# Mutating a minibinder against an M15 family peptidase

The target was an M15 family peptidase from a Phycisphaerae bacterium.

Target sequence: MSFNQATIDELSTLNSRPANLGAWLIWYMGQFGAHVHVTEGLRSAARQRELFAQGRTRPGPIVTNTLASRHMTGRAFDVDFVGVHPDQVHPAWWQFIGKVGEALGLRWGGRWALRDFRHFEG

Starting binder: DIEKLSDEELDKKEEEVSAILAKINKKIEKDHKDEKDGNTKEDPEDYIKKYGPVYKEYFKYLNLFVKLLMIKLKRLIKKEKEEKKKQ

In silico complex, binder last:
Amino acid sequence: MSFNQATIDELSTLNSRPANLGAWLIWYMGQFGAHVHVTEGLRSAARQRELFAQGRTRPGPIVTNTLASRHMTGRAFDVDFVGVHPDQVHPAWWQFIGKVGEALGLRWGGRWALRDFRHFEG
Amino acid sequence: DIEKLSDEELDKKEEEVSAILAKINKKIEKDHKDEKDGNTKEDPEDYIKKYGPVYKEYFKYLNLFVKLLMIKLKRLIKKEKEEKKKQ
């Protein structure tokens, strides 16, 4: 099974451990018919500041409570299901991918008070 | 024959396998604490082939865990579809 180029590119921005575990995660999901891709790996400080401003000085929901994300140090990545709008993904699929990631040794953002079902850290 | 387990038995089995995986992960982390900066951006399929034999016990239980989760997922979705038809 081959990964798409965008996923390879994003995983390539990460430290070895989260990159390798992210690859395992996507591979396992594919074995069960779920096509998953990485939407973001390494993140700039400027982008983190923009996300932090959302719901504070800019419109939109609050999506992060920090200016020091693990994305900024190559330790985190976000995923989505290919071809499905995030709001239309059955909640059980988010629980499934989260548990697989945790079994691999990743931390999953879906456990947090500000739930981030797409987020994994290595 | 895990597909024949009841929902309750599946939940119990998931907890047991999760605990096993947690112990193995802790051992792996301890044995390979210097590996975090191996700094290889290997093709993911090549990484799996290379390190799978090293962690055979780990992948045995990880495969079982993921299969249990998939069975539970399929049952949950089926039950929700059946409940919607009864409305």

Nothing was measured: all structures were computed, and every binding outcome was inferred from them.

## The middle of helix 2

The first variant changed L to F at position 62, in binder helix 2, where leucine packed against target Y28, A103 and L104. The predicted interaction was weakened. No reliable pose emerged, perhaps because the ring was too bulky for that space.

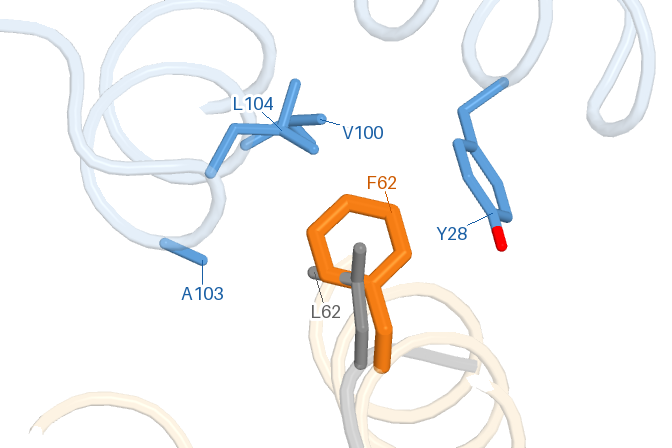
L to F at position 62 beside target Y28, A103 and L104, with the old side chain gray, the new one orange and target residues blue. Only one of the repeated predictions is pictured each time, with dashes for its possible hydrogen bonds; the text counts only contacts that most of the models share.

Next came V to W at position 66, whose valine lay against target Y28, F32 and V100. The computed verdict was an impaired binder. Its placement was uncertain; tryptophan probably overfilled a site already lined with aromatic rings.

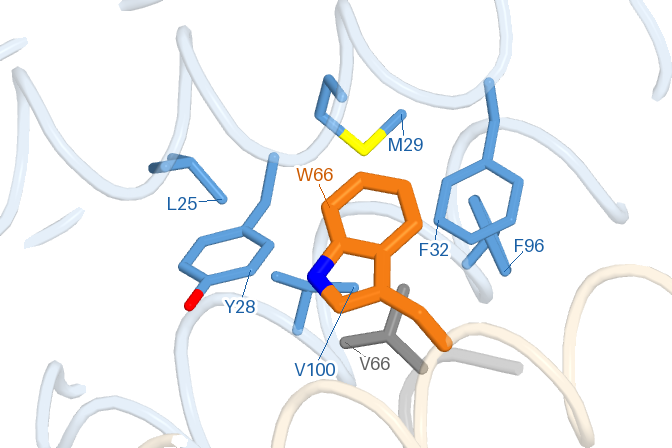
V to W at position 66, with target Y28, F32, F96 and V100.

Y to F at position 58 removed a hydroxyl that hydrogen-bonded to the target backbone at A103 and L104. This mutation was predicted to help binding, and it became the running best. Phenylalanine packed on target L104, although binder K41 and P44 lost some packing. A purely nonpolar ring may suit this spot because it avoids the cost of stripping water from a hydroxyl.

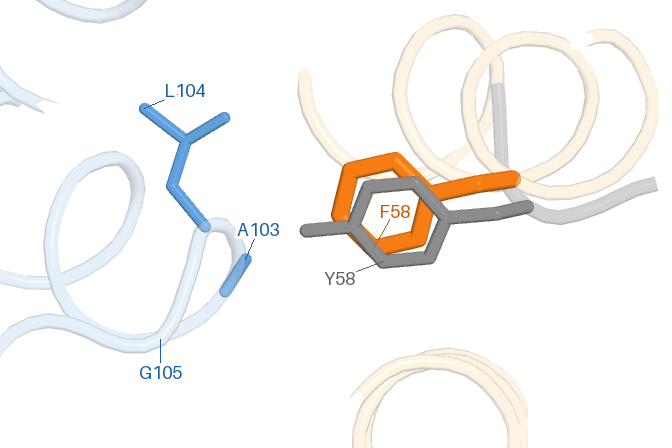
Y to F at position 58, with target A103, L104 and G105.

V to I at position 66 enlarged a side chain now touching target Y28, F32, F96 and V100. The modelled interaction was preserved, and valine stayed. Isoleucine met the same partners, suggesting room for an extra methylene but no reward for it.

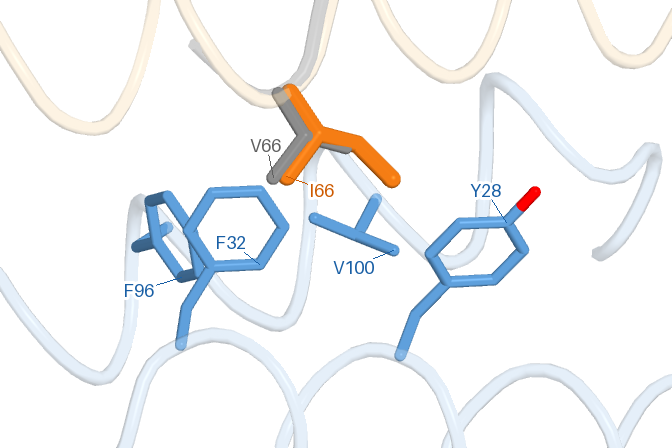
V to I at position 66, with target Y28, F32, F96 and V100.

## Polar side chains on both helices

N to Y at position 25, in helix 1, replaced an asparagine hydrogen-bonded to the backbone of target A103. The prediction was an impaired binder. No dependable pose was found; a long ring probably could not stand in for a small amide so near the target backbone.

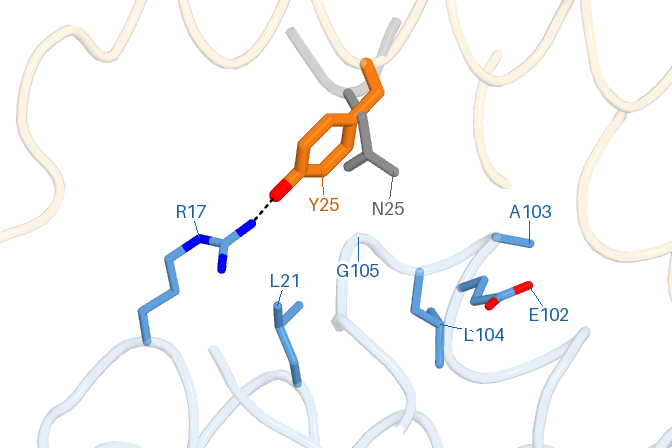
N to Y at position 25, with target R17, L21 and E102 to G105.

E to D at position 29 shortened a helix 1 glutamate that packed against target R17 and formed a salt bridge with it. The change hindered predicted binding. Aspartate only grazed R17, so charge without sufficient reach seemed inadequate.

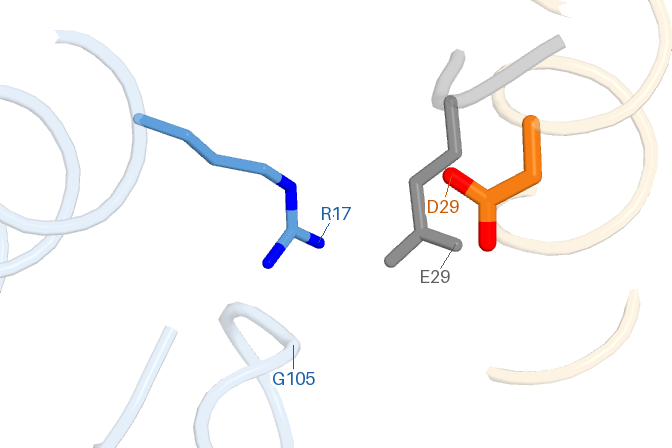
E to D at position 29, with target R17 and G105.

Y to Q at position 51 replaced a helix 2 tyrosine with no consistent target contact. The computed interaction was about the same, and the mutation was not kept. Glutamine made no lasting contact either, which likely explained the indifference.

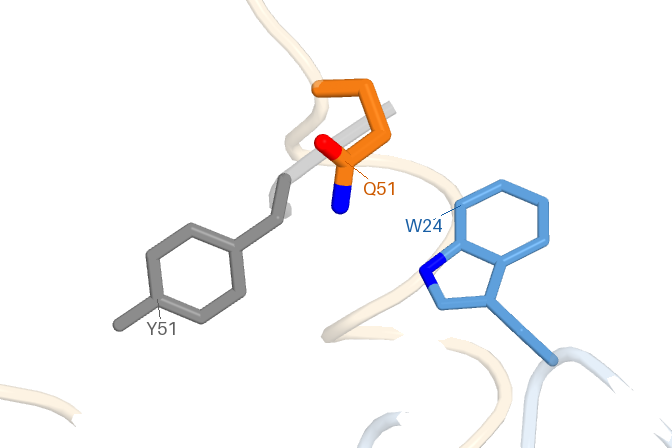
Y to Q at position 51, near target W24.

E to Q at position 14 neutralized the helix 1 glutamate that paired with target K99. The predicted verdict was a severely impaired binder. The complex could not be modelled with confidence. Since the two side chains are similar in size, the lost charge was the likely cause.

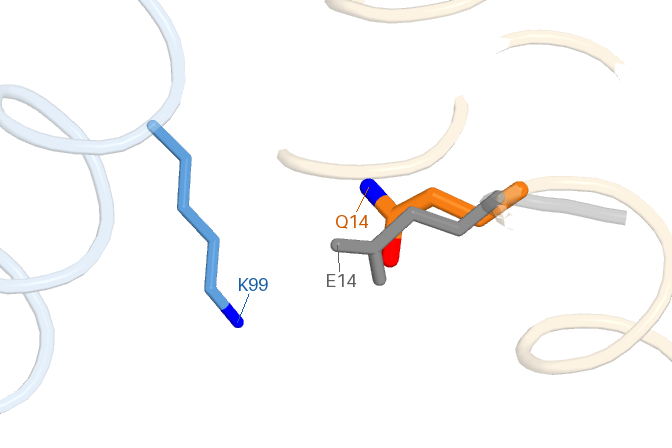
E to Q at position 14, with target K99.

## Toward the helix ends

One variant combined I to L at position 48 with E to L at position 80, at opposite ends of helix 2. In the running best, binder I48 had no stable contact, while E80 hydrogen-bonded to target H90. The pair was predicted to hinder binding, and no convincing pose emerged. Leucine cannot supply that hydrogen bond, but neither mutation was tested alone.

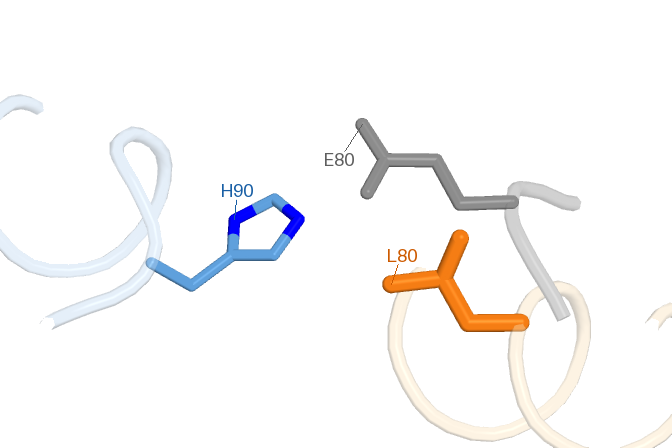
E to L at position 80, with target H90.

K to L at position 36 and D to F at position 37 came together at the end of helix 1. The lysine had no steady partner, and the aspartate only brushed target N15 and S16. The predicted interaction was strengthened, and both mutations entered the running best. Binder F37 packed on target L21 and W24, while L36 made no regular contact and V66 lost its packing on target Y28. Covering nonpolar surface with a ring was a plausible benefit, though the two contributions were not separated.

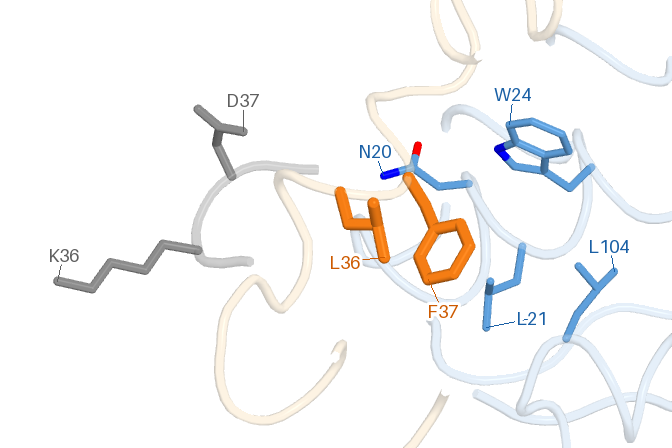
D to F at position 37 and K to L at position 36, with the old binder laid onto the new pose beside target N20, L21, W24 and L104.

## Along helix 2 and the acidic residues of helix 1

L to Q at position 62 was paired with L to H at position 76. Binder L62 had packed on target Y28 and L104, while L76 lightly touched target H90 and A92. The computed verdict was a greatly impaired binder, with no trustworthy pose. Burying a polar amide at 62 could have been costly, though the histidine may have contributed.

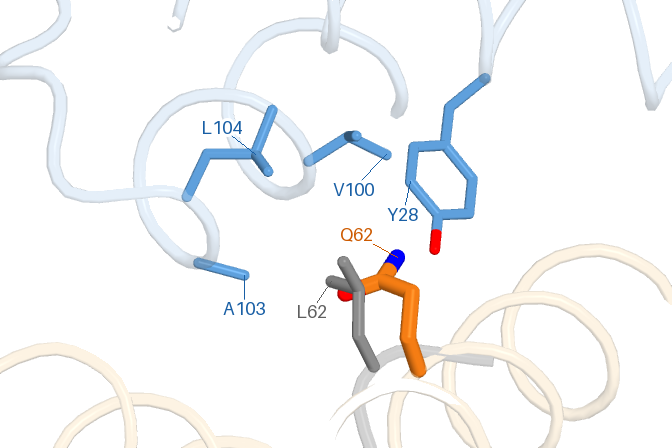
L to Q at position 62, laid onto the earlier design's pose, with target Y28, V100, A103 and L104.

E to D at position 14 and L to I at position 62 altered the salt bridge to target K99 and the packing on target Y28 and L104. Together they strongly hindered predicted binding. Isoleucine kept those partners and added target A103, but aspartate lost K99. Binder V66 and L73 also left target F96, and I77 left target H90. An acid too short to reach would fit the earlier glutamine result, without clearing isoleucine of blame.

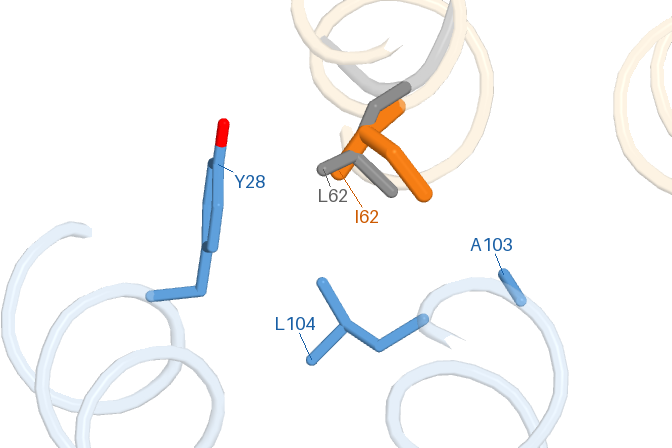
L to I at position 62, with target Y28, A103 and L104.

E to H at position 29 accompanied I to L at position 48. The glutamate had paired with target R17, and the isoleucine now rested on target W24 and W27. The modelled interaction was greatly weakened. Leucine retained both tryptophans, whereas histidine scarcely reached R17; binder V66 and K67 also lost packing on target V100 and F32, respectively. The broken salt bridge was a likely contributor, although leucine at 48 had appeared in another weaker variant too.

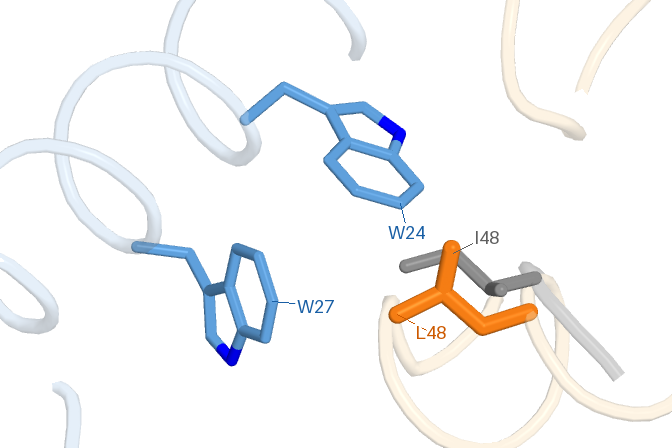
I to L at position 48, with target W24 and W27.

L to I at position 73 reshaped a helix 2 side chain lying on target A92, W93 and F96. The predicted verdict was a greatly improved binder, which became the running best. Isoleucine kept A92 and F96 but gave up W93. Elsewhere, the binder's L36 backbone gained a hydrogen bond to target N20, P44 met target I8, and Y55 met target W24. Binder N25 and F65 lost contacts with target A103, and V66 with target V100. The new branching may have reseated the helix, but the contacts did not explain so large a gain.

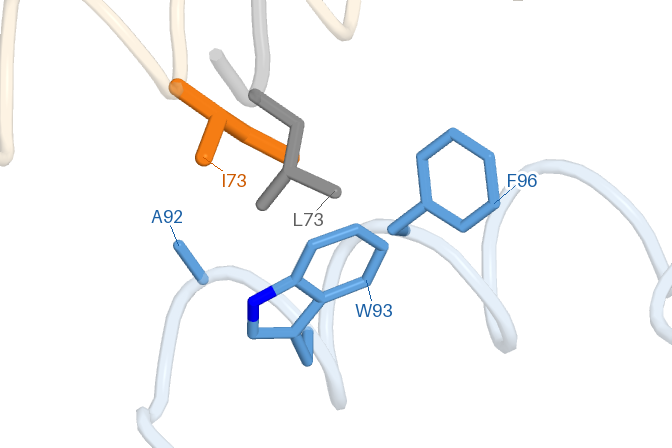
L to I at position 73, with target A92, W93 and F96.

E to L at position 14 and I to T at position 77 replaced the partner of target K99 and a residue in faint contact with target H90. The combination sharply hindered predicted binding. Neither new residue held a contact, and the pose shifted, separating binder F65 and K72 from target K99 and binder M70 from target W93. Loss of the salt bridge again offered a likely explanation, though threonine's share was unknown.

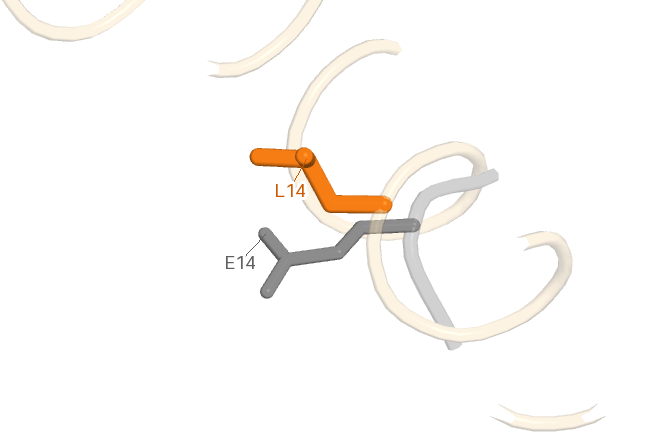
E to L at position 14, with the old binder laid onto the new pose and no target residue close enough to draw.

F to L at position 58 was combined with L to I at position 62. The ring had covered target A103 and L104, and binder L62 had touched target Y28. The predicted interaction was weakened. Binder L58 barely reached the ring's partners, while I62 touched all three residues, and binder N25 and F65 regained target A103. These gains apparently did not offset the missing ring, unless isoleucine was itself unfavorable.

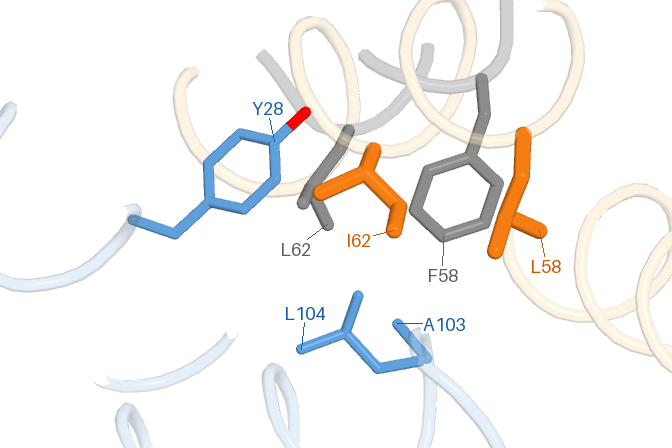
F to L at position 58 and L to I at position 62, with target Y28, A103 and L104.

## The whole interface

The best design carried K to L at position 36, D to F at 37, Y to F at 58 and L to I at 73. It was predicted to bind far better than the start, with a confidently modelled interface.

Final binder: DIEKLSDEELDKKEEEVSAILAKINKKIEKDHKDELFGNTKEDPEDYIKKYGPVYKEFFKYLNLFVKLLMIKIKRLIKKEKEEKKKQ

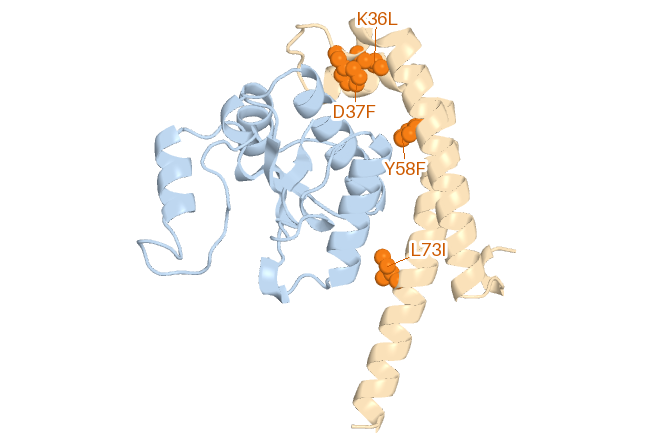
The final complex, with the target pale blue, the binder pale orange and the mutated side chains as orange spheres.

The predictions favored a closely fitted nonpolar face on binder helix 2: phenylalanine at 58 against target A103 and L104, leucine at 62 against Y28, valine or isoleucine at 66 among Y28, F32 and F96, and isoleucine at 73 against A92 and F96. Binder Y47, I48, Y55 and F59 covered the region around target W24, and L69 and M70 met target F96. In helix 1, phenylalanine at 37, introduced with leucine at 36, ended up against target R17, N20 and L21.

Around this core, the predictions favored full-length glutamates at binder positions 14 and 29, reaching target K99 and R17. They also favored asparagine over tyrosine at 25 and, less certainly, keeping binder E80 beside target H90. They disfavored shortening or neutralizing those salt-bridging acids, forcing large rings into 62 or 66 and, on evidence from paired mutations only, making 62 polar or shrinking 58.